# Side-chain swaps in a minibinder against a MazG-domain protein

The target is the NTP pyrophosphohydrolase MazG putative catalytic core domain-containing protein from Chloroflexota.

Target sequence: MEFQKMVHRAMDLRKKYDLKETELYGSSSTASQLAEGFASDVSNLIKFMQAEHGQRDIANSTDRIESQLAHCLWSVITISQMRGIDLERAFMESMDRLETHMMEADE

Starting binder: MSLFELLKKIKENPAETDASDLKELKEFIEEPPSGFHQRPILSVLDSIVNFLSTNDVSPDFKKEHIEFFKEIAENENAYDAISKRAQSAVNYLE

All structures and binding changes here are computed, with a model scoring predicted interfaces in place of measurement.

## The binder's 76–79 loop and helical face

The first mutant, Y79L, is far superior to the starting binder by the score. The loop tyrosine rests against target N44, while leucine reaches both N44 and S40. Elsewhere, binder E31 gains a salt bridge to target R64, and binder P32 and F36 pick up target H71 and R14, respectively. The smaller side chain may let the binder settle more closely. This becomes the working design.

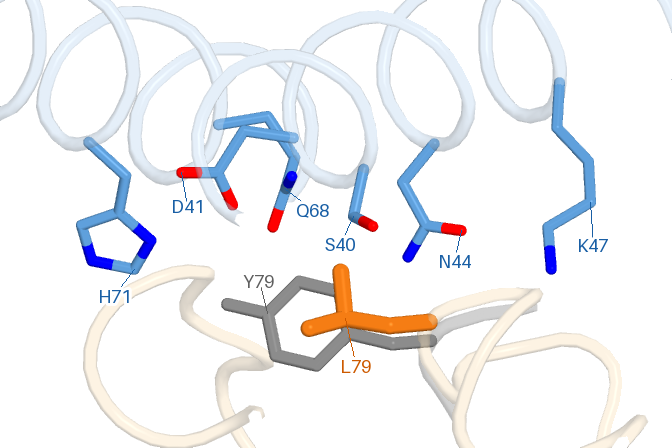
Y79L near target S40, N44 and K47, with the old side chain in gray, the new one in orange and target residues in blue. Here and below, any dashes link polar atoms that lie close in one sampled model; the text counts only contacts that most of the models share.

Pairing F4Y with V44F gives a far inferior score. In the working design, F4 lies against target Y17, K20, E21 and L24, and V44 against target L24. The mutant cannot be placed reliably on the target. Either the added hydroxyl or the added bulk could be responsible, and neither swap is kept.

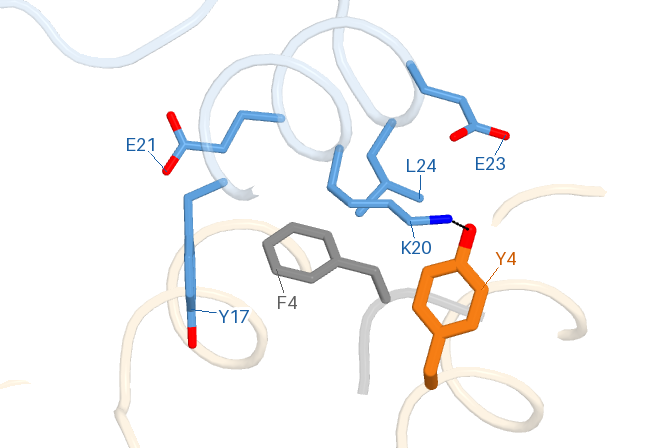
F4Y beside target Y17, K20, E21 and L24.

A81F, in helix 5, is also far inferior by the score. The alanine only grazes target S40, and with phenylalanine the model finds no dependable binding arrangement. The slight contact may mark a gap too narrow for a ring, so alanine stays.

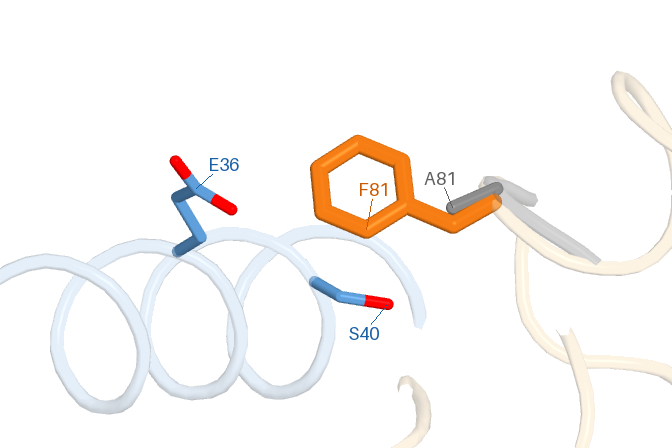
A81F with target E36 and S40.

With S43M in helix 3, the mutant scores as far inferior. Binder S43 sits against target Y25, but the methionine version has no trustworthy placement. No contacts are available to explain why, and the swap is dropped.

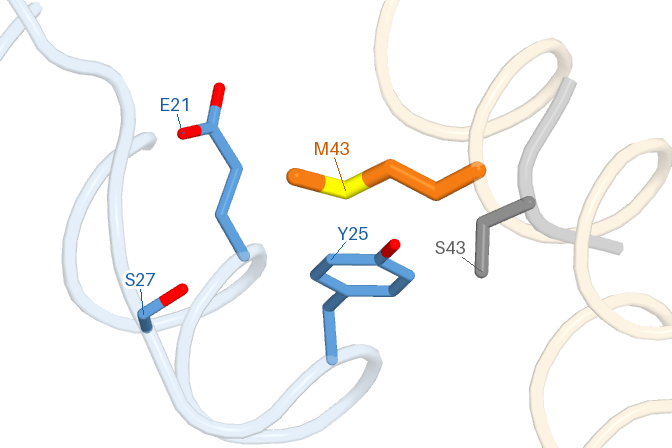
S43M near target E21, Y25 and S27.

## Binder helix 3, helix 1 and the loop

F36Y together with A78H is far inferior by the score. Binder F36 nestles among target R14, Y17, W74, S75 and T78, while the backbone of binder A78 hydrogen-bonds to target K47. The mutant's position on the target is uncertain. Both swaps enlarge a contacting residue, so crowding at either is plausible. Both are discarded.

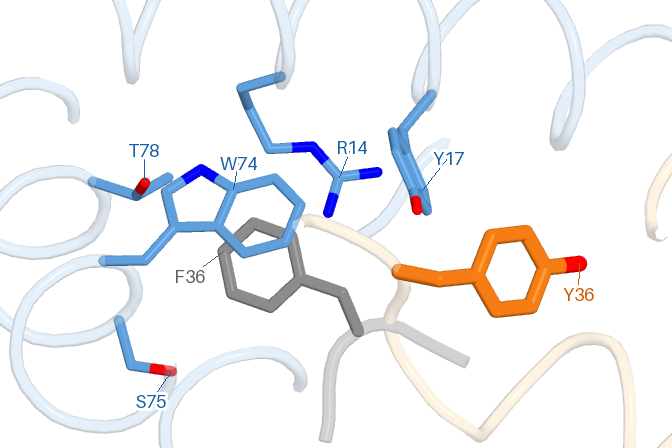
F36Y, overlaid on the earlier design's pose, among target R14, Y17, W74, S75 and T78.

The mutant carrying E5D and F36Q is superior by the score. Where phenylalanine offers only packing, glutamine hydrogen-bonds to target R14 and T78 while lying against L34 and W74. An amide seems suited to this partly polar pocket. Binder E5 has no consistent partner, and D5 just brushes target K20. Binder F4, E31 and P32 lose their respective contacts with target L24, R64 and H71. The hydrogen bonds are an appealing explanation, but the swaps are not separated. Both enter the working design.

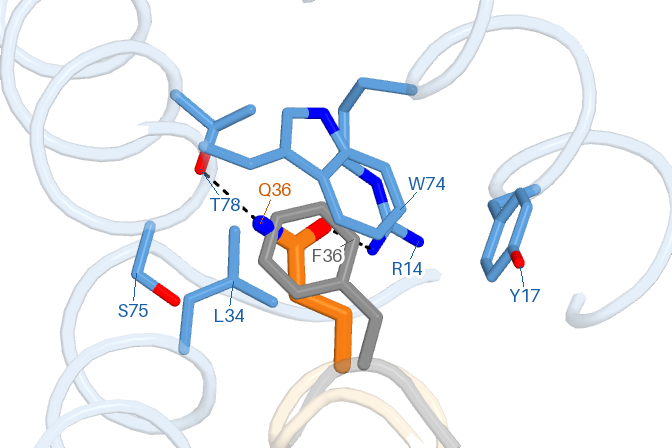
F36Q with target R14, L34, W74 and T78.

K11E with G35H leaves the score about level. Binder K11 lies along target L24 and hydrogen-bonds to its backbone, whereas glutamate hardly reaches it. Histidine retains the glycine's backbone bond to target D41 and adds contact with G37. Binder P33 gains target N44 and F48, but binder Q38 and E76 lose hydrogen bonds. Gains and losses may cancel, and the pair is not adopted.

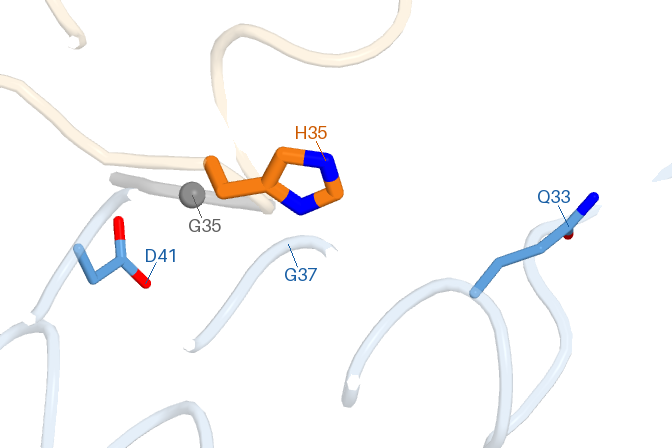
G35H beside target Q33, G37 and D41.

By the score, L79M is essentially equal to the working design. Methionine holds leucine's contact with target S40 but gives up N44, which also loses its bond to the backbone of binder N77. The site seems to accept either aliphatic side chain, and leucine remains.

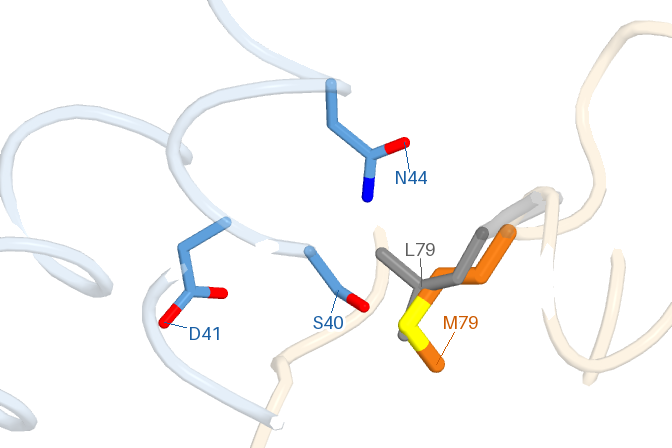
L79M near target S40, D41 and N44.

K11F alone makes no real difference to the score. The ring lies against target L24 as lysine does, but cannot donate the hydrogen bond to its backbone. Binder V44 also loses touch with L24. That hydrogen bond therefore looks dispensable, though lysine stays.

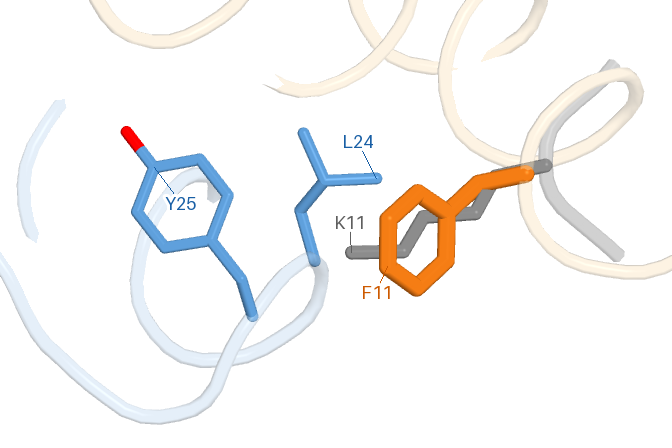
K11F next to target L24 and Y25.

## Around target L24 and Y25

Combining S43F and N77P produces a superior score. Binder S43 touches only target Y25, while phenylalanine covers both L24 and Y25. Proline preserves the asparagine's backbone bond to target N44 and its contact with R64, and may stiffen the loop. Binder D5 gains a salt bridge to target K20 as binder K11 loses its hydrogen bond. A flat ring may suit this hydrophobic patch, but methionine's earlier result argues against hydrophobicity alone, and proline may account for the gain. The working design takes both swaps.

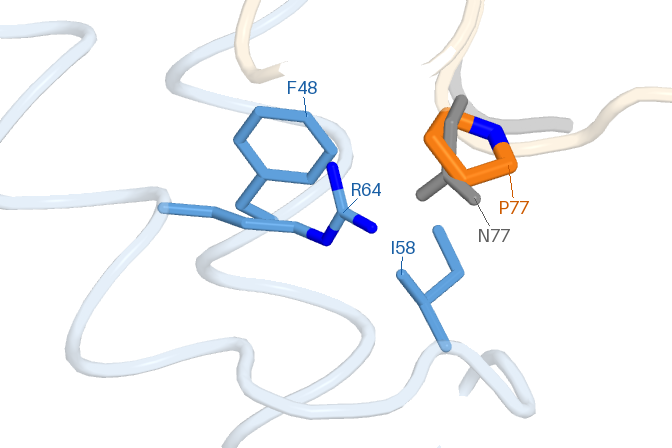
N77P with target F48, I58 and R64.

The score is little changed by P40S. The binder's proline rests on target E21 and Y25, while serine only skims these and L24. Binder P33 loses its backbone bonds to target Q68 and H71, but binder P32 and S34 find target F48 and W74, respectively. That rearrangement may compensate. Proline is retained.

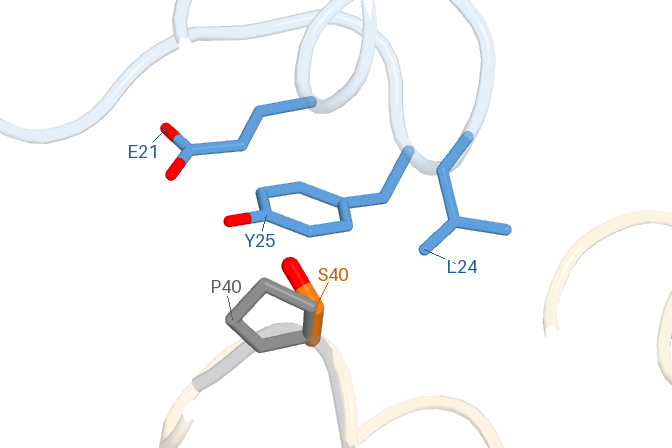
P40S near target E21, L24 and Y25.

K8M plus F43W is far inferior by the score. Methionine makes fuller contact with target E23 and L24 than lysine does, while tryptophan keeps Y25 but loses phenylalanine's contact with L24. Despite new hydrogen bonds elsewhere, binder D5 loses its salt bridge and binder E30 its backbone bond to target R64. The larger ring may fit poorly, though methionine cannot be cleared. Neither is carried forward.

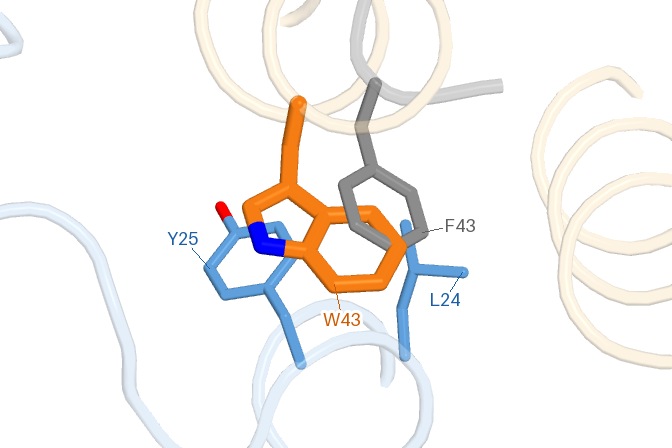
F43W against target L24 and Y25.

Making Q36F and R39L together yields a far inferior score. Binder Q36 bonds to target R14 and T78, and binder R39 bonds to target Y25 while lying against it and Q33. Neither replacement can form those side-chain hydrogen bonds, and no convincing complex emerges. Earlier designs dock with F36, which casts suspicion on R39L without isolating it. The working design is unchanged.

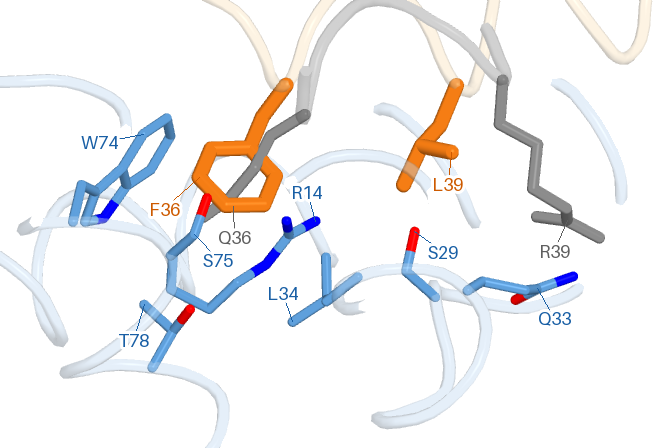
Q36F and R39L with target R14, Y25's neighbor S29, Q33, W74 and T78.

Q36I with P40K proves far inferior by the score. Isoleucine contacts target Y17 and W74 but gives up glutamine's hydrogen bonds. Lysine keeps proline's contacts with target E21 and Y25 and adds a salt bridge to E21, while binder D5, P32 and V44 lose their respective partners, target K20, S67 and L24. The missing amide may matter, but so may the long lysine. Both swaps are set aside.

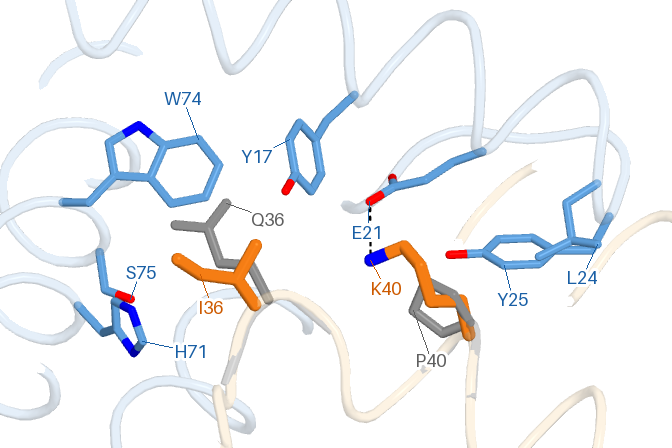
Q36I and P40K near target Y17, E21, Y25 and W74.

## The target's Y17–Y25 stretch

The F4H and E30R mutant is far inferior by the score. Binder F4 spans target Y17, K20 and E21, whereas the smaller, more polar histidine touches K20 and L24. Binder E30 bonds through its backbone to target R64, but arginine finds no lasting partner, possibly because like charges repel. Binder P32 and P33 lose contacts too, although binder E31 bridges to target R64. Either swap could cause the decline, and neither is kept.

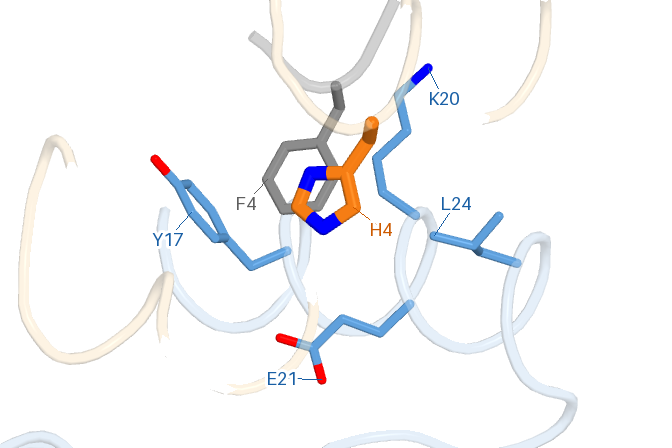
F4H among target Y17, K20, E21 and L24.

On its own, V44T scores as far inferior. The binder's valine presses against target L24, while threonine merely brushes Y25. Binder L7 and K11 stop packing against L24 too, although K11 regains its backbone partner there. Because the two side chains are similar in shape, the likely problem is a hydroxyl within a hydrophobic cluster. Valine stays.

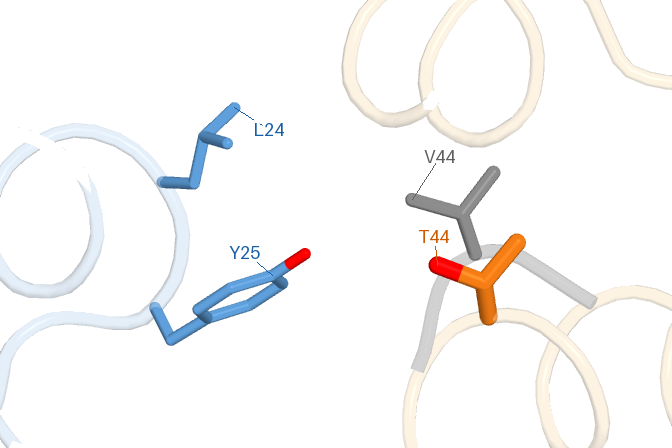
V44T beside target L24 and Y25.

H37R is inferior by the score. Both histidine and arginine hydrogen-bond to target Y17 and lie against it, so the local contacts do not explain the decline. Farther away, binder D5, P32 and P33 lose links to target K20, S67 and Q68, respectively, while binder F4, K11 and E31 gain contacts. The longer side chain may shift the binder's seating. Histidine is kept.

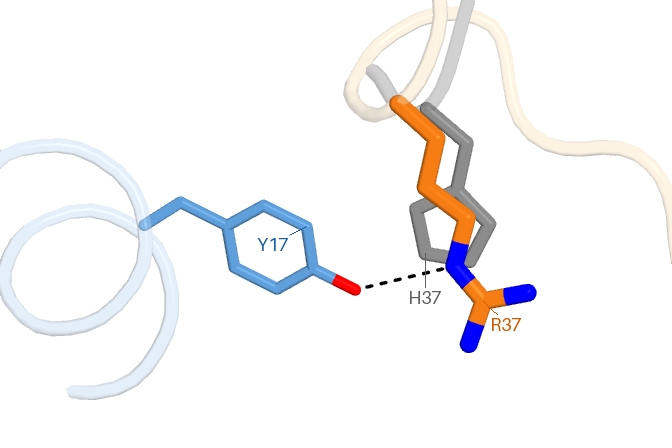
H37R next to target Y17.

## The resulting interface

The best design carries E5D, F36Q, S43F, N77P and Y79L. It is far superior to the starting binder by the score, and its interface is predicted with confidence.

Final binder: MSLFDLLKKIKENPAETDASDLKELKEFIEEPPSGQHQRPILFVLDSIVNFLSTNDVSPDFKKEHIEFFKEIAENEPALDAISKRAQSAVNYLE

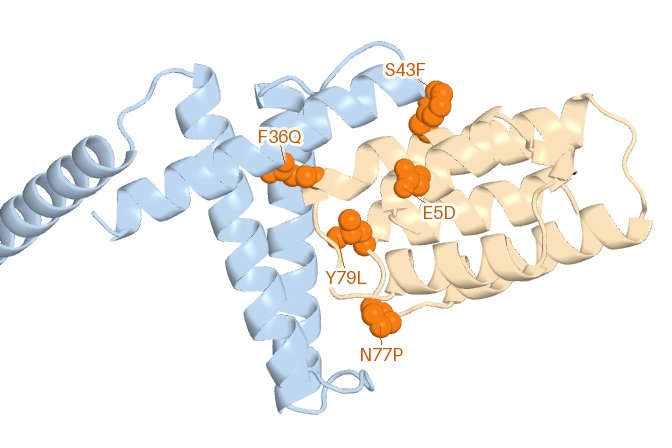
The whole final complex, with the target in pale blue, the binder in pale orange and the side chains that differ from the start as orange spheres.

The predictions favor hydrophobic cover over target L24 and Y25, supplied by binder L7, F43 and V44, with binder F4 across neighboring target Y17, K20 and E21. Valine at binder position 44 has direct support, as does leucine or methionine at 79, facing target S40 and N44.

In helix 3, they favor polar side chains that also pack: Q36 toward target R14 and T78, H37 on target Y17, and R39 on target Y25. Binder D5 and D80 pair with target K20 and K47, and the backbone of binder residues 76–78 bonds to target N44 and K47. The support for D5, Q36, R39, F43 and P77 comes only from paired swaps. Binder positions 11 and 40 tolerate some change.

The predictions disfavor threonine at binder position 44, tyrosine at 79, phenylalanine at 81, methionine at 43 and arginine at 37. With less certainty, they also argue against tryptophan at 43, replacing binder F4, and removing the hydrogen-bonding groups at 36 and 39.